Binder design against ribosomal protein eS24

A leucine sits on a loop of the small ribosomal subunit protein eS24 from a Candidatus Bathyarchaeota archaeon, offering a hydrophobic surface to a partner. The starting design, a helical minibinder of 92 residues, covers this loop and a nearby pair of helical isoleucines.

Target sequence: MRWLALKINVISNKRNELLKRNEVIFSISHNGSPTPSRIEVRREIARILKVDAERVYIRKIESVTGAAASIGEAHIYDSQDQAEIIEPEHIIRRNTQQNKGG

Starting binder: HEKELRRKIKIVFRFFKFLIKKHGSKRLKRLFKEIKKKAKKAPASKRLMKFLNFAINAYKETLSSGKLPSLKEAIQLFETMLNILEEIERAQ

All structures and binding effects described here are predicted by a model, and none is an experimental result. Each variant mutates the reference, meaning the best binder so far. Target residues are marked as such, and all others belong to the binder.

1. Problem: Arg47, in helix 3, hydrogen-bonds to the backbone of target Ile85 and Glu87. What does Arg47 to Tyr do? Solution: It is predicted to be very harmful, and the starting design remains the reference. The variant cannot be placed reliably on the target. A rigid aromatic ring may be a poor substitute for a flexible, charged hydrogen-bond donor.

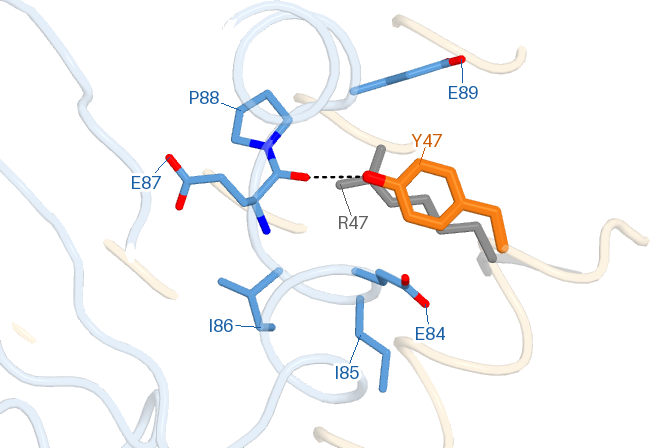
Arg47 to Tyr near target Ile85 and Glu87, with the old side chain gray, the new one orange and target residues blue. Dashes in these pictures mark polar contacts in a single prediction; the description keeps to bonds found in a majority of the models.

2. Problem: With those same backbone bonds at stake, how does Arg47 to Lys fare? Solution: The mutation is computed to be favorable, and this variant becomes the reference. Lys47 rests against target Ile85 and bonds to the backbone of target Glu87. Asn83 also gains contact with target Pro88, and binder Glu87 with target Glu89. The slimmer cation may let helix 4 settle closer.

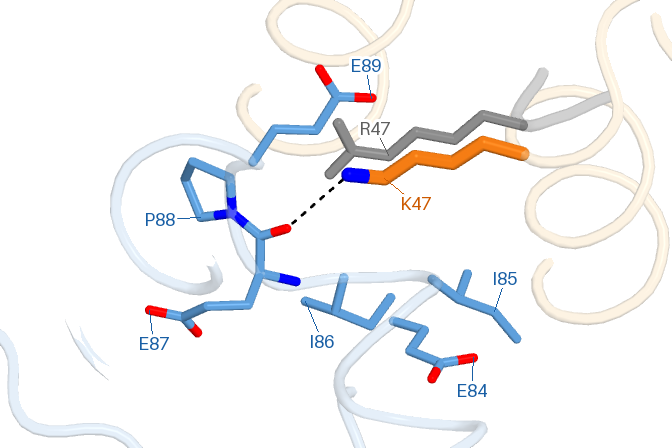
Arg47 to Lys near target Ile85, Glu87, Pro88 and Glu89.

3. Problem: Ala58, in helix 3, only grazes target Leu18. What follows from Ala58 to Leu? Solution: It is predicted to be harmful and is dropped. Leu58 does pack against target Leu18, but Phe51, Glu73 and Leu77 lose contact with target Ile86, Asn16 and Leu19, respectively. The added bulk probably shifts the wider interface.

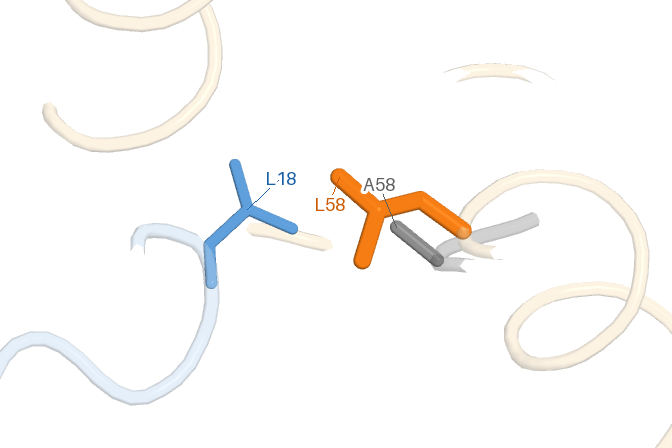
Ala58 to Leu beside target Leu18.

4. Problem: Phe15, in helix 1, brushes target Leu18, while Lys47 meets target Ile85 and Glu87. What happens with Phe15 to His plus Lys47 to Ala? Solution: The pair is computed to be unfavorable, so the reference stands. Neither new residue holds a steady contact, and Asn83 leaves target Pro88. Losing the lysine's backbone bond is a plausible cause, though the two effects cannot be separated.

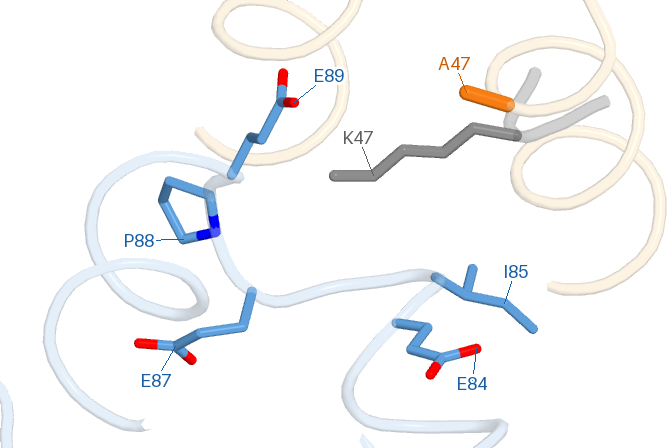
Lys47 to Ala near target Ile85 and Glu87.

5. Problem: Binder Glu87, in helix 4, touches target Glu89 and bonds to its backbone, bringing two negative charges close. What does Glu87 to Val do? Solution: It is predicted to be harmful, and glutamate stays. Valine makes no lasting contact, and Asn83 loses target Pro88. The bond and packing apparently outweigh the repulsion.

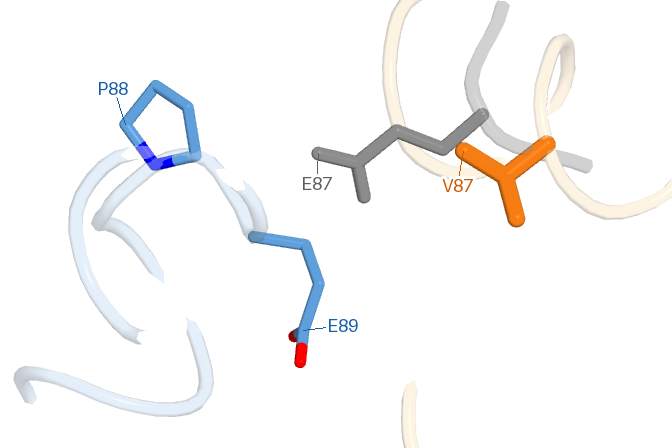
Binder Glu87 to Val near target Pro88 and Glu89.

6. Problem: Ala58 lightly touches target Leu18, and the loop residue Pro69 lies against it. How do Ala58 to Ser and Pro69 to Met fare together? Solution: They are computed to be strongly unfavorable and are discarded. Both local contacts persist, but Glu61 loses its salt bridge to target Lys20, and Phe51 and Phe54 lose some packing. Proline's rigidity may help position the helices, although the serine could also be responsible.

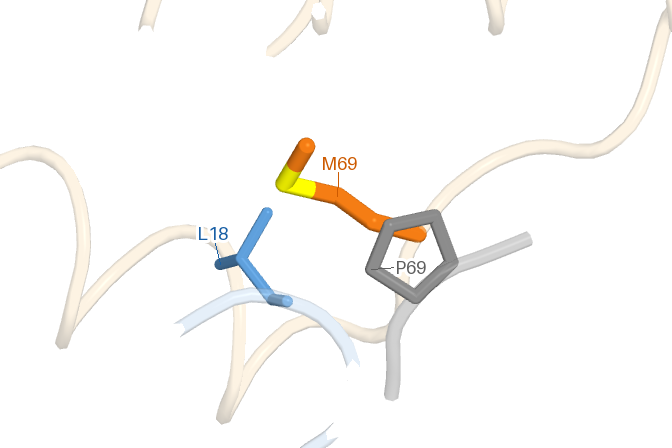
Pro69 to Met beside target Leu18.

7. Problem: Glu73, in helix 4, lies against target Asn16 and Leu18 and bonds to the backbone of target Glu17. What comes of Glu73 to Thr? Solution: The mutation is predicted to be harmful and is not kept. Thr73 bonds to target Asn16 and touches target Leu18 and Leu19, but losses elsewhere include the salt bridge from Lys72 to target Glu23. The short, branched side chain may change how the target loop sits.

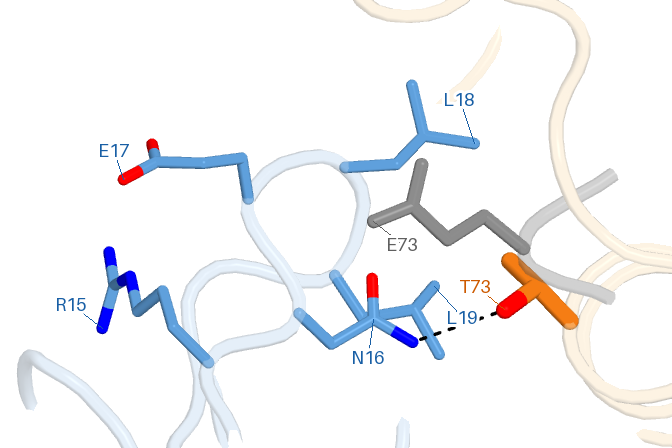
Glu73 to Thr near target Asn16, Glu17, Leu18 and Leu19.

8. Problem: Thr80, in helix 4, rests on target Ile86. What is the effect of Thr80 to Val? Solution: It is predicted to be helpful and enters the reference. Val80 keeps the contact, although Glu73 slips off target Asn16. Replacing a hydroxyl with a methyl preserves the shape and probably suits the nonpolar isoleucine better.

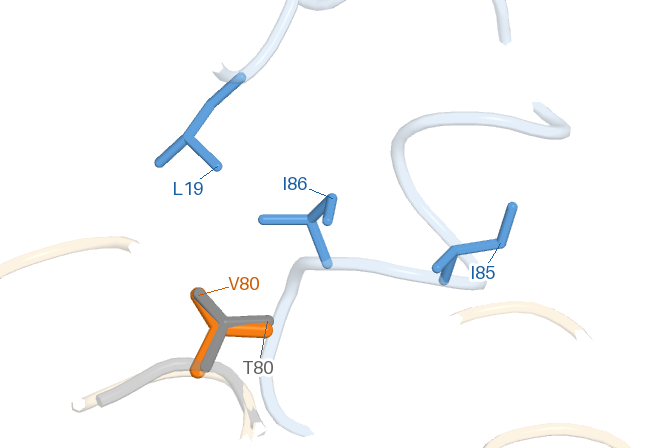
Thr80 to Val near target Leu19, Ile85 and Ile86.

9. Problem: Gln76, in helix 4, hydrogen-bonds to target Asn16 and Glu23. How does Gln76 to Asn compare? Solution: This variant is computed to be favorable and takes over as the reference. Asn76 keeps only the bond to target Asn16, while Glu73 regains its packing there. The shorter amide may fit more comfortably despite having fewer partners.

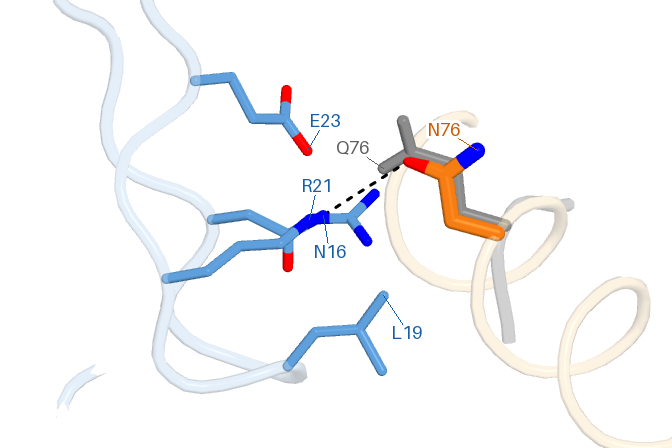
Gln76 to Asn near target Asn16 and Glu23.

10. Problem: Lys47 combines packing against target Ile85 with a bond to the backbone of target Glu87. What does Lys47 to Leu do? Solution: It is computed to be unfavorable, so lysine stays. Leucine preserves the packing but cannot form the bond, suggesting that the charged tip matters.

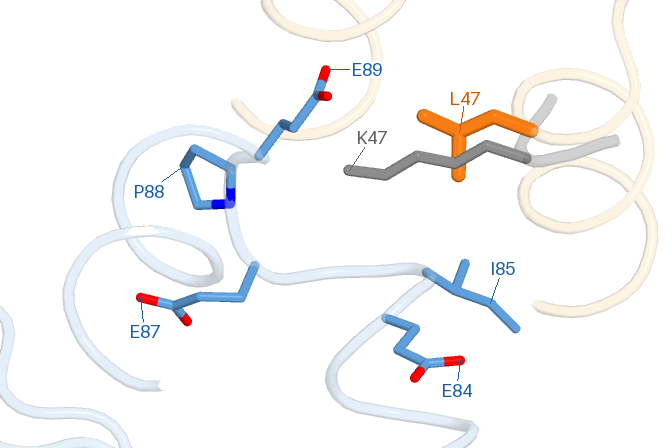
Lys47 to Leu near target Ile85 and Glu87.

11. Problem: Glu73 contacts target Asn16, Leu18 and the backbone of target Glu17. What about Glu73 to His? Solution: It is predicted to be harmless but no improvement, and the reference is unchanged. Histidine retains the packing without the backbone bond, so that bond appears dispensable.

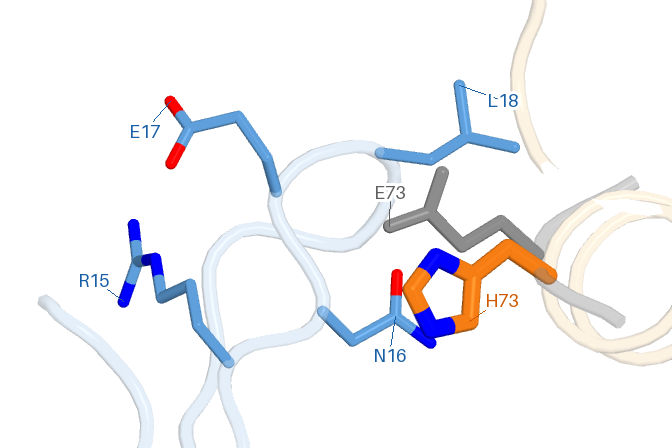
Glu73 to His near target Asn16, Glu17 and Leu18.

12. Problem: Ala44, in a loop, has no stable target contact, and Lys50, in helix 3, leans on target Ile85. What do Ala44 to Tyr and Lys50 to Arg do together? Solution: The pair is computed to be about neutral and is not carried forward. Tyr44 finds no steady partner, while Arg50 keeps the packing and adds a salt bridge to target Glu84. That bridge may be worth little, or the tyrosine may offset it.

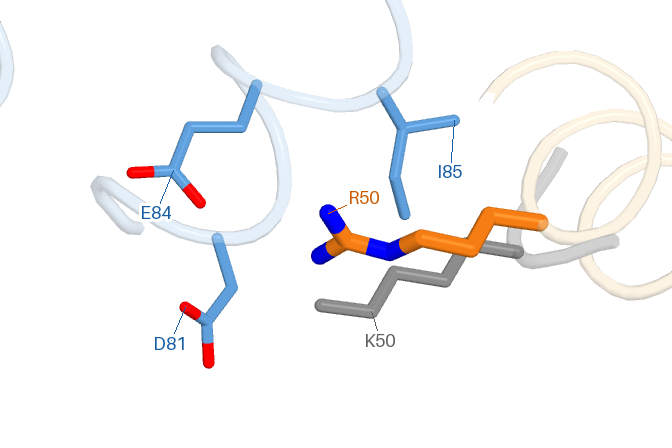
Lys50 to Arg near target Asp81, Glu84 and Ile85.

13. Problem: Lys47 reaches target Ile85 and the backbone of target Glu87. How does Lys47 to Asn fare? Solution: It is predicted to be harmful and is set aside. Asn47 has no persistent contact, and Asn83 loses target Pro88. Asparagine can donate hydrogen bonds but is probably too short here.

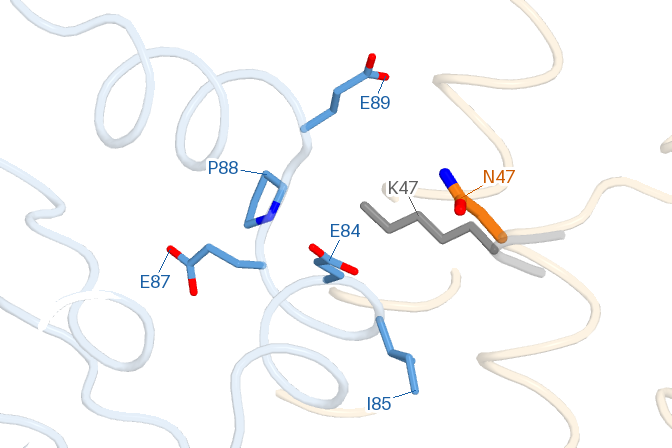
Lys47 to Asn near target Ile85, Glu87 and Pro88.

14. Problem: In helix 4, Lys72 forms a salt bridge with target Glu23, and Asn83 sits against target Pro88. What follows from Lys72 to Leu with Asn83 to Asp? Solution: Together they are computed to be unfavorable, and neither is kept. The bridge disappears, and Asp83 only skims the proline. Either loss could matter, as could making the binder more negative beside an acidic surface.

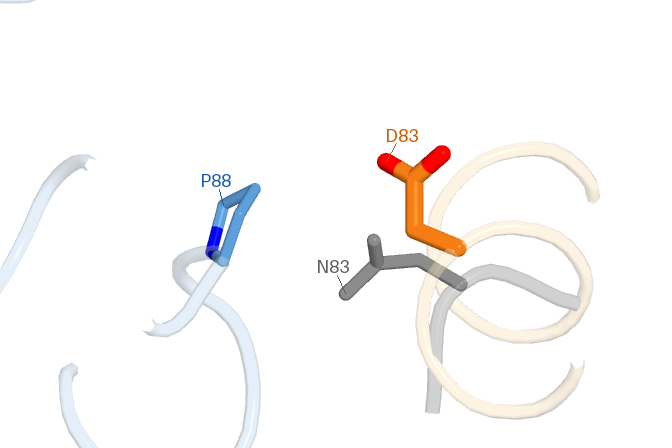
Asn83 to Asp beside target Pro88.

15. Problem: Glu73 lies along target Asn16, Glu17 and Leu18. What does Glu73 to Leu do? Solution: It is predicted to be very harmful, so glutamate remains. Leucine keeps the same packing as histidine and loses the same backbone bond, so contacts do not explain the difference. Taken with threonine, the results suggest a need for both polarity and reach.

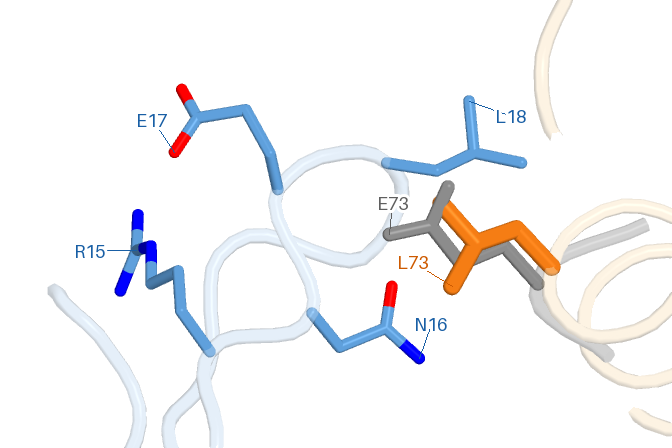
Glu73 to Leu near target Asn16, Glu17 and Leu18.

16. Problem: Phe54, in helix 3, nestles among target Leu19, Gln82 and Ile86. What comes of Phe54 to Gln? Solution: The mutation is computed to be unfavorable and is dropped. Gln54 bonds to target Gln82 but gives up the hydrophobic packing, and Glu61 loses its bridge to target Lys20. A polar bond seems unable to replace a ring spanning the target's loop and helix.

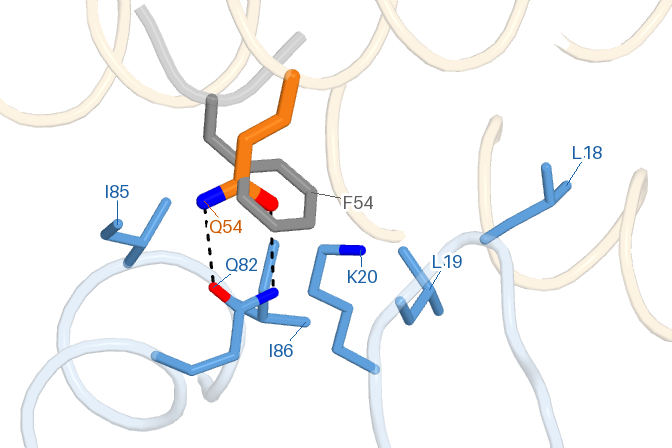
Phe54 to Gln near target Leu19, Lys20, Gln82 and Ile86.

17. Problem: Ile84, in helix 4, makes glancing contact with target Ile85. How does Ile84 to Leu compare? Solution: It is predicted to be harmless, with no gain, and the reference stands. Leu84 has no steady contact, which suggests this position contributes little.

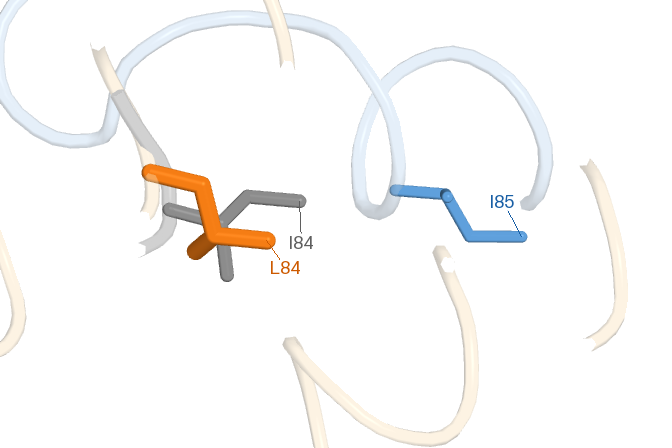
Ile84 to Leu near target Ile85.

18. Problem: In helix 3, Lys50 touches target Ile85, while Leu63 has no regular target partner. What happens with Lys50 to Arg plus Leu63 to Lys? Solution: The combination is computed to be favorable and becomes the reference. Arg50 keeps the packing and forms salt bridges with target Asp81 and Glu84, while Lys63 makes no steady contact. The bridges may help, as may the extra positive charge. Neither mutation is tested alone, and Arg50 gives no gain alongside Tyr44, so the credit cannot be assigned.

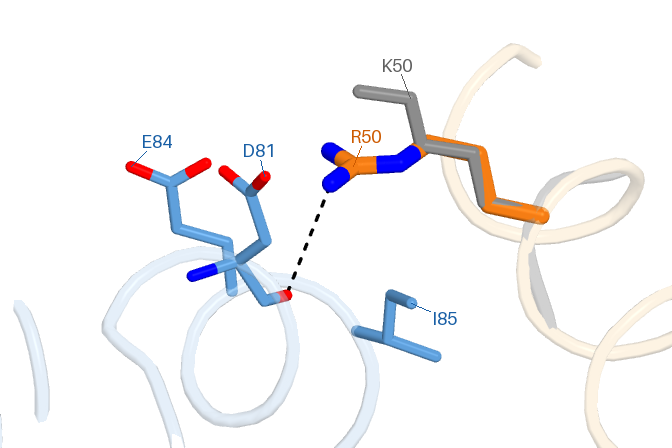
Lys50 to Arg beside target Asp81, Glu84 and Ile85.

Variant 18 is the best overall and is predicted to be far more favorable than the start. It carries Arg47 to Lys, Lys50 to Arg, Leu63 to Lys, Gln76 to Asn and Thr80 to Val. Its interface is modelled with confidence and also shows a salt bridge from Lys47 to target Glu89.

Final binder: HEKELRRKIKIVFRFFKFLIKKHGSKRLKRLFKEIKKKAKKAPASKKLMRFLNFAINAYKETKSSGKLPSLKEAINLFEVMLNILEEIERAQ

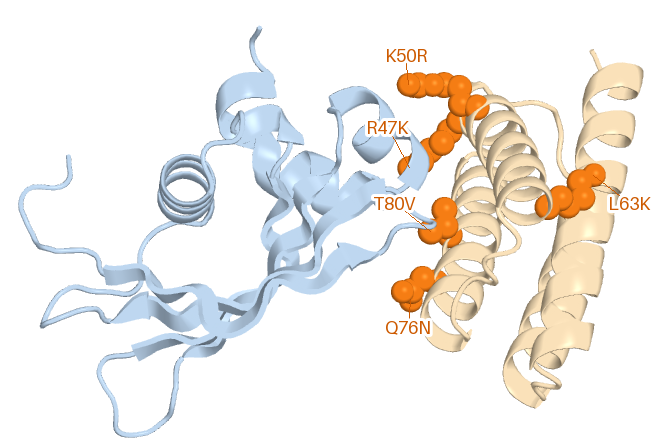
The final complex, with the target pale blue, the binder pale orange and side chains that differ from the start as orange spheres.

The predictions favor a hydrophobic center over target Leu18, Leu19, Ile85 and Ile86. It is built from aromatic Phe51 and Phe54, together with Pro69, Leu77 and a compact, nonpolar Val80. Beside target Asn16, they favor a short amide at position 76 and a sizeable polar residue, glutamate or histidine, at position 73.

Around that center, the preferred side chains are mostly long and charged. Lysine does best among those tried at position 47, where it both packs and reaches the target backbone. The best design also pairs Arg50 with target Asp81 and Glu84, Glu61 with target Lys20, and Lys72 with target Glu23, while Asn83 and binder Glu87 meet target Pro88 and Glu89. The predictions argue against uncharged residues at position 47, glutamine at 54, leucine's bulk at 58, leucine or threonine at 73, and trading binder Glu87 for valine, even though that removes a like-charge pair.